# Reading a helical binder against a single-strand binding protein

## The surface under the binder

What does the binder cover? It lies across a patch of strands and loops on a single-strand binding protein/primosomal replication protein N from Dethiosulfovibrionaceae; the sequence used may be one domain of it. Proteins of this family bind single-stranded DNA. The binder is a 93-residue bundle of three helices.

Target sequence: MERLVNDIYLSGVLHFVKGDTRGENRLGSYFEFSLKREYRDMDGSDRVDYLRMRAFDPEIIRWLEAQEENTPIWVAGELRSSLGSGRIYVLVKKVQVLNQL

Starting design: NSKKDKKRLKKLEKKVLKKVRKLVEEAAKEKGISKKMAEKLFKILKKKVKERIAQFEQFHKGKEISDEILKELENDVMFDMGQILDDMVDRLQ

In silico complex, binder last:
Amino acid sequence: MERLVNDIYLSGVLHFVKGDTRGENRLGSYFEFSLKREYRDMDGSDRVDYLRMRAFDPEIIRWLEAQEENTPIWVAGELRSSLGSGRIYVLVKKVQVLNQL
Amino acid sequence: NSKKDKKRLKKLEKKVLKKVRKLVEEAAKEKGISKKMAEKLFKILKKKVKERIAQFEQFHKGKEISDEILKELENDVMFDMGQILDDMVDRLQ
Repeated sequence: MERLVNDIYLSGVLHFVKGDTRGENRLGSYFEFSLKREYRDMDGSDRVDYLRMRAFDPEIIRWLEAQEENTPIWVAGELRSSLGSGRIYVLVKKVQVLNQL
Repeated sequence: NSKKDKKRLKKLEKKVLKKVRKLVEEAAKEKGISKKMAEKLFKILKKKVKERIAQFEQFHKGKEISDEILKELENDVMFDMGQILDDMVDRLQ
């Protein structure tokens, strides 16, 4: 079958979540972090979203671990559902600093 | 298999609650949070852990639960609690 469309593009700031954010499954070793997004909601209130991100590519993981908390970034990836609880995360395929002048 | 799986989930819950308590203690030390407030934060997270595991149990009713699925559940719950804890601590300042 041909690949289903599943392309996600997001920006926000890098948030390192407290605790052990490394893991391993049948796809390999991974690193997890949050994309923290602050915005004004439809009702005028301020909102903070913590979007779950998971990376398997060693070069991406190394790059992420070298960054500082709150670094503005943007991410390309796809939505996935966890085998454990079915919770949604973004499988990170590309990440870079969101520059900036 | 249901009774066996229920016991496996209780064991997982206890493991997770131990780790969450440690996370709360570490955050409290780092951010200067009182023991009273730390216990309040832990009780909030404990309730959420129990809710997540109960939801998982209901979702997998009648299905076989592999060790891989339990490992992923543990990771999912721990990551979720870490995010919630970070948010709660941030709102305390």

What does the patch offer? It has positive charge at the target's Lys18, Arg26, Arg52, Arg54 and Arg87, aromatic rings at Tyr30, Phe33 and Tyr50, and a small, flexible-looking stretch at Gly84 and Ser85. Helix 3 of the binder makes most of the contacts, with helices 1 and 2 adding some at the edges.

How are the designs compared? Structures and outcomes alike are computed, not measured: a model predicts each interface and scores how binding changes.

## Facing the target's Arg87

What happens when the binder's Arg52, on helix 2, becomes an aspartate, R52D? The design is predicted to bind more tightly than the start, and it becomes the best design so far. Arg52 sat near the target's Arg87, positive beside positive. Asp52 forms a salt bridge with Arg87 instead. Exchanging repulsion for attraction is a likely reason. Nearby, the binder's Phe59 now rests against Ser85, and His60 and Glu72 each hydrogen-bond to the backbone of Gly84.

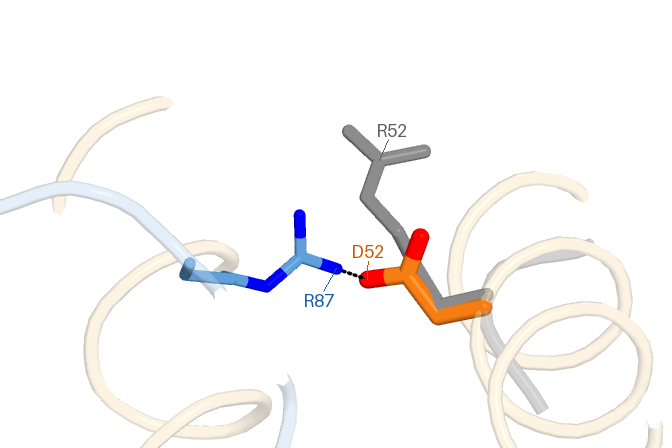
Close-up of R52D, with the old side chain in gray, the new one in orange and the target's Arg87 in blue. Each close-up shows one of several predicted models, with close polar atoms joined by dashes; a bond that most other predictions lack is treated as absent in the text.

## Lys18 and the Gly84–Ser85 loop

What if two replacements arrive together, E30N on helix 1 and L73F on helix 3? This design is inferior by the score, so the best design so far stays in place. Glu30 had a salt bridge with the target's Lys18, while Asn30 keeps no lasting contact. Phe73, like Leu73 before it, only grazes the loop. Losing a charge partner for Lys18 may contribute, but the pair was not separated, so neither replacement can be blamed alone.

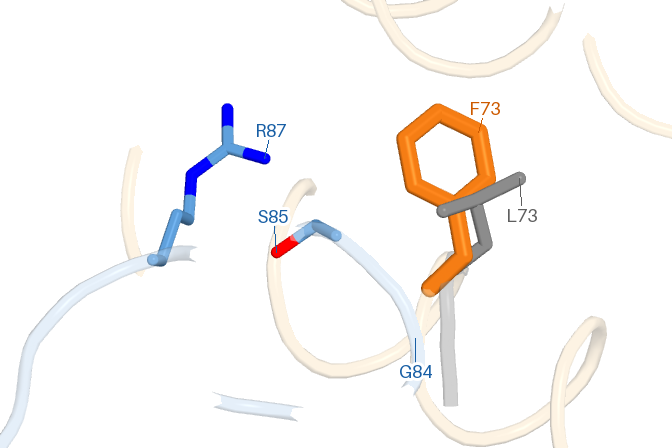
Close-up of L73F, with the target's Gly84, Ser85 and Arg87.

Can the binder's Phe59, on helix 2, be exchanged for leucine, F59L? Computed binding goes down, and the replacement is not kept. Phe59 lies against the target's Ser85 and Gly86; Leu59 holds no lasting contact there, and His60 loses its hydrogen bond to the backbone of Gly84. The smaller side chain, without a ring, probably covers less of this loop.

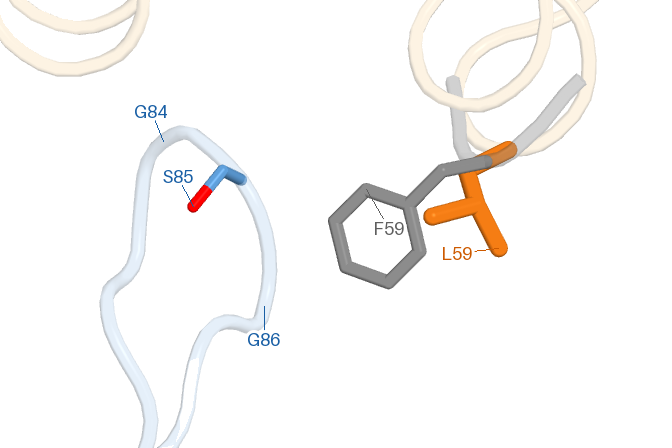
Close-up of F59L, with the target's Gly84, Ser85 and Gly86.

## The arginine and serine cluster

How does the site respond when Asp76, on helix 3, becomes leucine, D76L? The design is predicted to bind far more weakly, and Asp76 stays. Its side chain forms salt bridges with the target's Arg52 and Arg54 and hydrogen bonds with Ser82 and Ser85, despite sitting near the like-charged Glu32. Leucine has neither the charge nor the hydrogen-bonding groups to replace these, which plausibly explains the large drop. The model does not place Leu76 reliably, so its own contacts cannot be read.

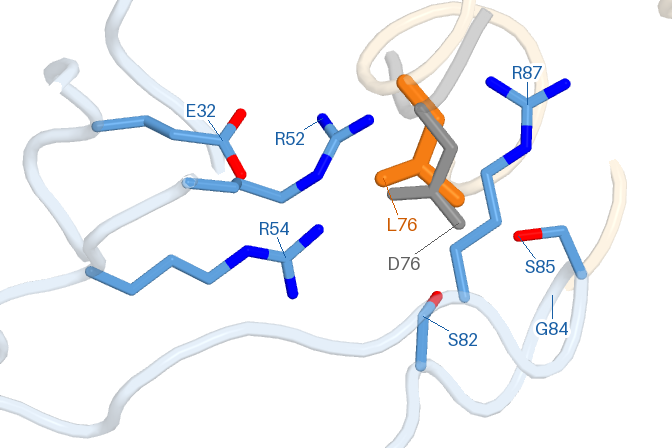
Close-up of D76L, with the target's Glu32, Arg52, Arg54, Ser82, Gly84, Ser85 and Arg87.

Would different bulk against the loop help, with F56W on helix 2 and L73M on helix 3? By the score the design is inferior, and neither replacement is carried forward. Trp56 actually rests more firmly on the target's Ser85 than Phe56 did, and Met73 sits against Gly84. Elsewhere, Phe79 loses its contact with Thr21. The contacts do not clearly explain the result, and the two replacements cannot be told apart.

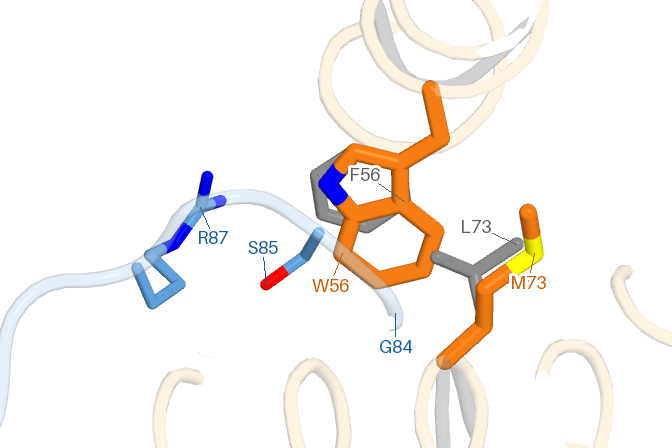
Close-up of F56W and L73M, with the target's Gly84, Ser85 and Arg87.

What if Asp76 becomes tryptophan, D76W, while Asp86, further along helix 3, becomes asparagine, D86N? Computed binding goes down sharply, and the best design so far is unchanged. Asp76 gives up the charged and polar partners already described. Asp86 had contacted the target's His15 and hydrogen-bonded to the backbone of Lys18. Neither new side chain has a trustworthy modelled position. Since tryptophan, like leucine, carries no charge for Arg52 and Arg54, position 76 is a likely source of much of the loss; the share due to D86N is unknown.

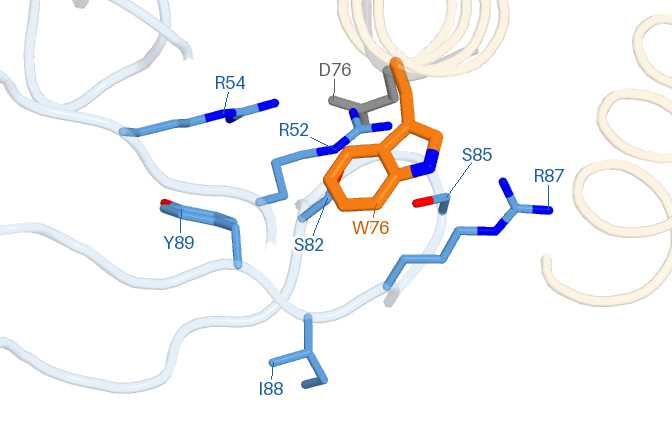
Close-up of D76W, with the target's Arg52, Arg54, Ser82, Ser85, Arg87, Ile88 and Tyr89.

Can a short, neutral side chain serve at position 72 of helix 3, through E72T? The design is predicted to bind much more weakly, and Glu72 remains. That glutamate forms a salt bridge with the target's Arg54 and hydrogen bonds with Asn25 and the backbone of Gly84. Thr72 makes only light contact with Ser82 and Leu83. Being shorter and uncharged, threonine probably cannot replace the link to Arg54. A few neighbouring side chains pick up new contacts, but the score still falls.

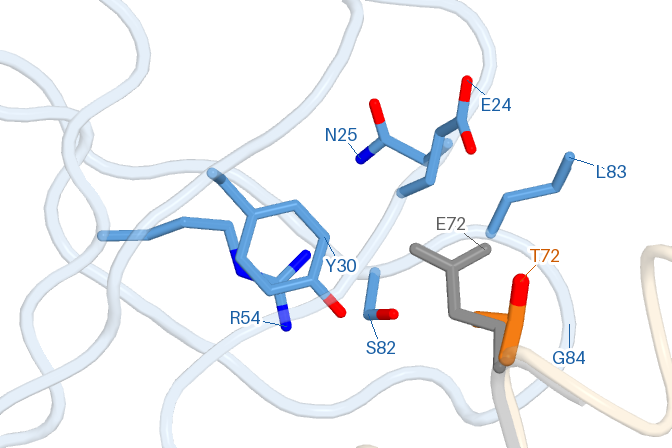
Close-up of E72T, with the target's Glu24, Asn25, Tyr30, Arg54, Ser82, Leu83 and Gly84.

## From the loop edge to Tyr50

Does F59L fare differently when Asp87, on helix 3, becomes arginine at the same time, D87R? This design, too, is inferior by the score, and both replacements are dropped. Leu59 touches the target's Ser85 and Gly86 only lightly. Arg87 of the binder rests against the target's Tyr50, as Asp87 already did. The weaker loop contact, also seen with F59L alone, offers a partial explanation; the separate effect of D87R is not known.

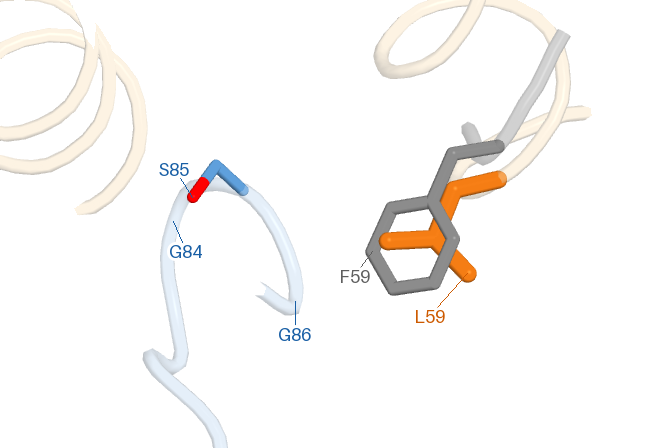
Close-up of F59L, with the target's Gly84, Ser85 and Gly86.

## The aromatic pocket

What does helix 3 lose if Phe79 is cut back to alanine, F79A? Predicted binding weakens greatly, and Phe79 is retained. Its ring lies against the target's Val17, Thr21, Glu32, Phe33 and Arg52, a broad set of neighbours for one side chain. Alanine is far too small to fill the same space, which is the likely reason for the loss. The modelled position of Ala79 is itself uncertain.

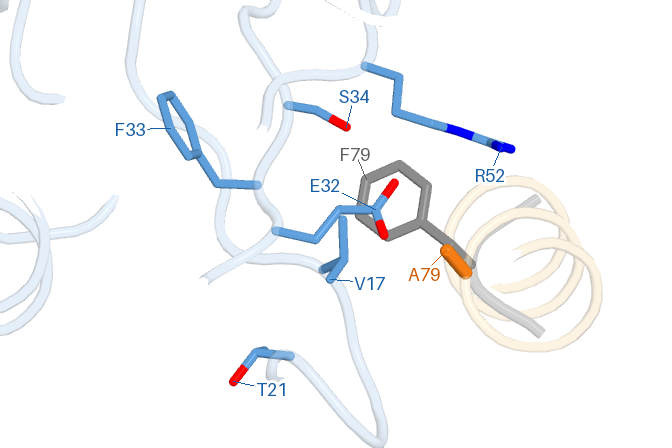
Close-up of F79A, with the target's Val17, Thr21, Glu32, Phe33, Ser34 and Arg52.

## Tyr50 and its neighbours

What if F59L is instead joined by a neutral polar residue at position 87, D87Q? The design is predicted to bind more weakly than the best design so far, which therefore stands. Leu59 again has no lasting hold on the target's loop, and His60 again loses its hydrogen bond to the backbone of Gly84. Gln87 keeps to Tyr50, much as Asp87 does. The reduced bulk at position 59 remains a reasonable partial cause, though D87Q was not tested by itself.

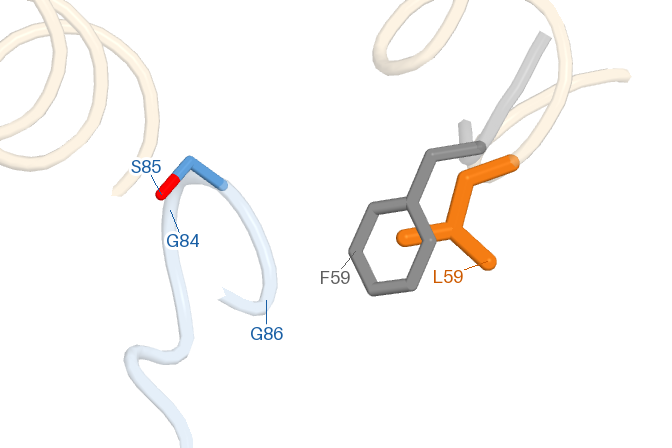
Close-up of F59L, with the target's Gly84, Ser85 and Gly86.

How well does a positive charge suit position 83 of helix 3, when Q83R is combined with I69V on the same helix? By the score this design is far inferior, and neither replacement is kept. Gln83 had rested against the target's Val17 and Tyr50 and hydrogen-bonded to Ser34 and the backbone of Tyr50. Arg83 keeps only the Tyr50 contact. Val69 sits against Leu83. A long, charged side chain may fit poorly beside Val17, but I69V came along too, so the blame is not settled.

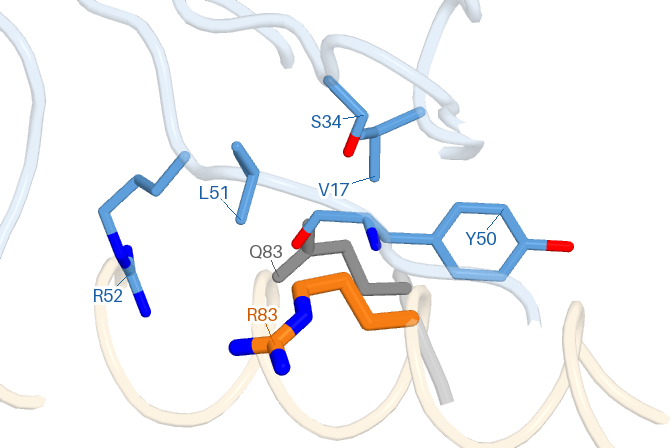
Close-up of Q83R, with the target's Val17, Ser34, Tyr50, Leu51 and Arg52.

## Tyr30 and Glu32

What changes when Asn75, on helix 3, becomes histidine, N75H, together with I53V on helix 2? Computed binding goes up, and this design, with both replacements, becomes the best so far. Asn75 had a hydrogen bond with the target's Tyr30. His75 lies against Thr21, Arg22, Tyr30 and Glu32, and hydrogen-bonds to Glu32 and the backbone of Arg22. Its larger, aromatic side chain may suit this polar and aromatic corner. Position 53 makes no lasting contact before or after, so the contacts point towards His75, although the two were not separated.

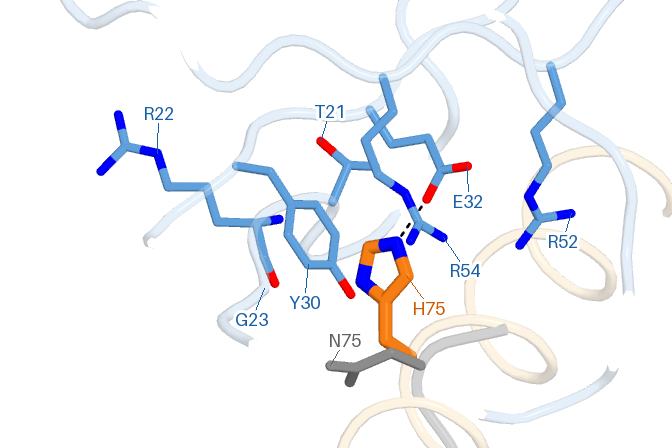
Close-up of N75H, with the target's Thr21, Arg22, Gly23, Tyr30, Glu32, Arg52 and Arg54.

## The loop edge and the far end of helix 3

Does the new background make F59L acceptable on its own? The score says no: the design is inferior, and Phe59 stays. Leu59 once more loses the contact with the target's Ser85 and Gly86. Glu72 gains hydrogen bonds with Tyr30 and Ser82, but Glu68 loses contacts with Asn25 and the backbone of Arg26. The smaller side chain at the loop is again a plausible reason.

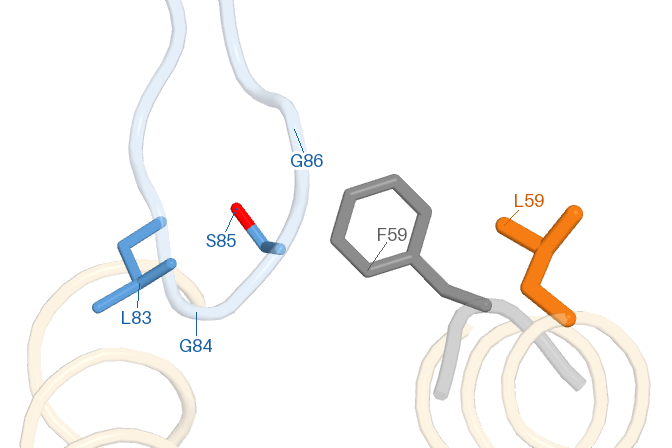
Close-up of F59L, with the target's Leu83, Gly84, Ser85 and Gly86.

Does lengthening an acid near the end of helix 3, D90E, matter? Predicted binding is essentially unchanged, and the best design so far stays as it was. Asp90 has no lasting contact in this background, and Glu90 only brushes the target's Lys36 and Tyr50. The charge is the same and the added contact is slight, which fits the flat result.

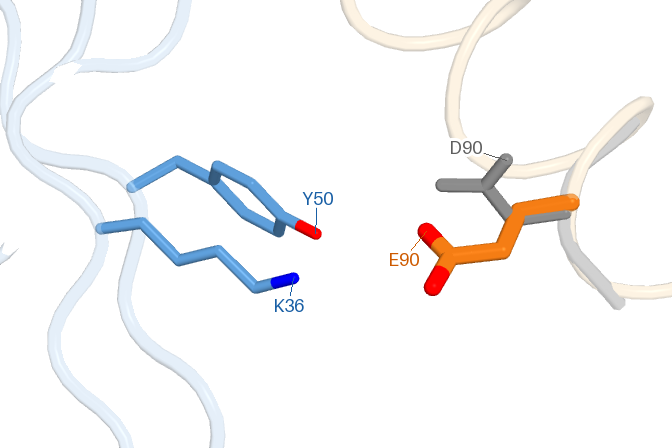
Close-up of D90E, with the target's Lys36 and Tyr50.

And if F59L is paired with a greasy residue at position 87, D87I? The design is predicted to bind more tightly, and both replacements enter the best design so far. Leu59 still touches the target's Ser85 only lightly. Ile87, however, rests firmly against Tyr50, where Asp87 made slight contact, and Glu72 gains contact with Tyr30. Because F59L alone lowers the score in this same background, the gain depends on D87I. A nonpolar side chain probably suits the ring of Tyr50 better than a charged one.

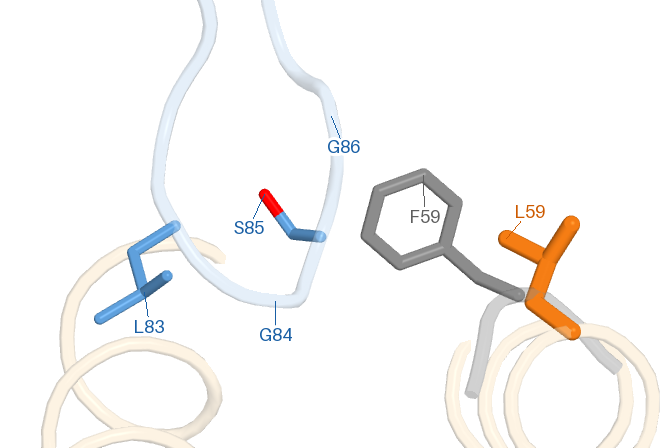
Close-up of F59L, with the target's Leu83, Gly84, Ser85 and Gly86.

## Between Val17, Ser34 and Tyr50

Is the polar group at position 83 needed, or will leucine do, Q83L? The score barely moves, so the replacement is not adopted. Gln83 contacts the target's Val17 and Tyr50 and hydrogen-bonds to Ser34. Leu83 of the binder gives up that hydrogen bond but keeps both other contacts. Leucine's similar size and nonpolar character probably make up for the lost polar link.

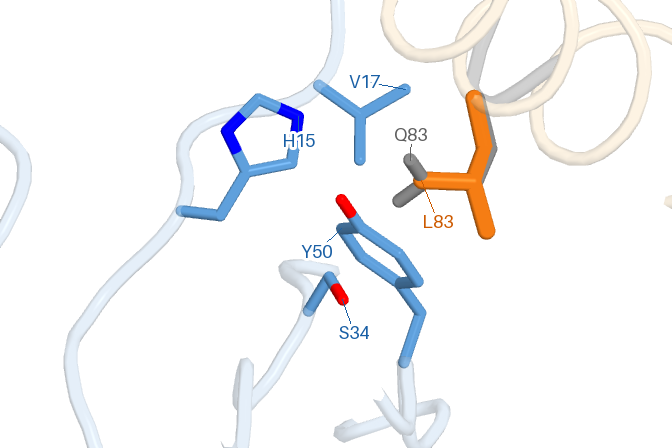
Close-up of Q83L, with the target's His15, Val17, Ser34 and Tyr50.

## The whole interface

Which design stands at the end? It is the one carrying R52D, I53V, F59L, N75H and D87I, and it is far superior to the start by the score. Its interface is modelled with confidence, but whether it really binds is unknown.

Final design: NSKKDKKRLKKLEKKVLKKVRKLVEEAAKEKGISKKMAEKLFKILKKKVKEDVAQFEQLHKGKEISDEILKELEHDVMFDMGQILDIMVDRLQ

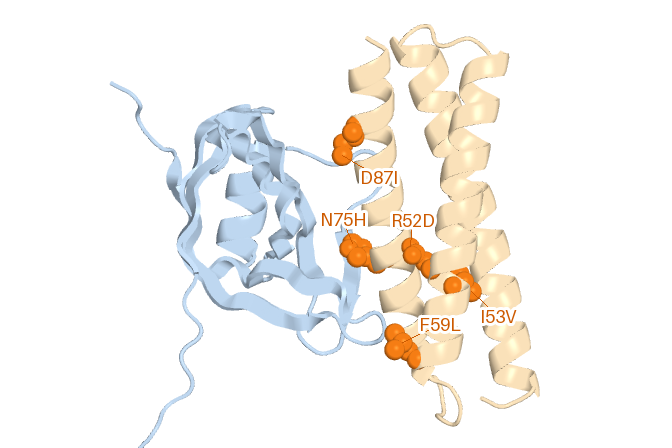
The whole final complex, with the target in pale blue, the binder in pale orange and the side chains that differ from the start as orange spheres.

## What this target wants from a binder

Where should negative charge go? The predictions favor acids facing the target's arginines: Asp76 towards Arg52 and Arg54, Glu72 towards Arg54, and Asp52 towards Arg87. Neutral replacements at 76 and 72 are predicted to be costly, and an arginine at 52 is worse than an aspartate. Glu30 near Lys18 and Asp86 near His15 look useful, but they were changed only alongside other residues.

Where should bulk and nonpolar surface go? The predictions favor a large aromatic side chain at 79, filling the space beside Val17, Phe33 and Arg52, and warn against alanine there. Position 83 tolerates glutamine or leucine against Val17 and Tyr50; arginine looks risky, with the doubt that it was tried only with I69V. Histidine at 75 appears to suit Tyr30 and Glu32, though it arrived with I53V.

What about the edges? At 59, phenylalanine is favored over leucine when nothing else changes. Leucine belongs to the final design only together with isoleucine at 87, which meets Tyr50; isoleucine at 87 with Phe59 kept was never tried. At 90, aspartate and glutamate are predicted to serve equally well.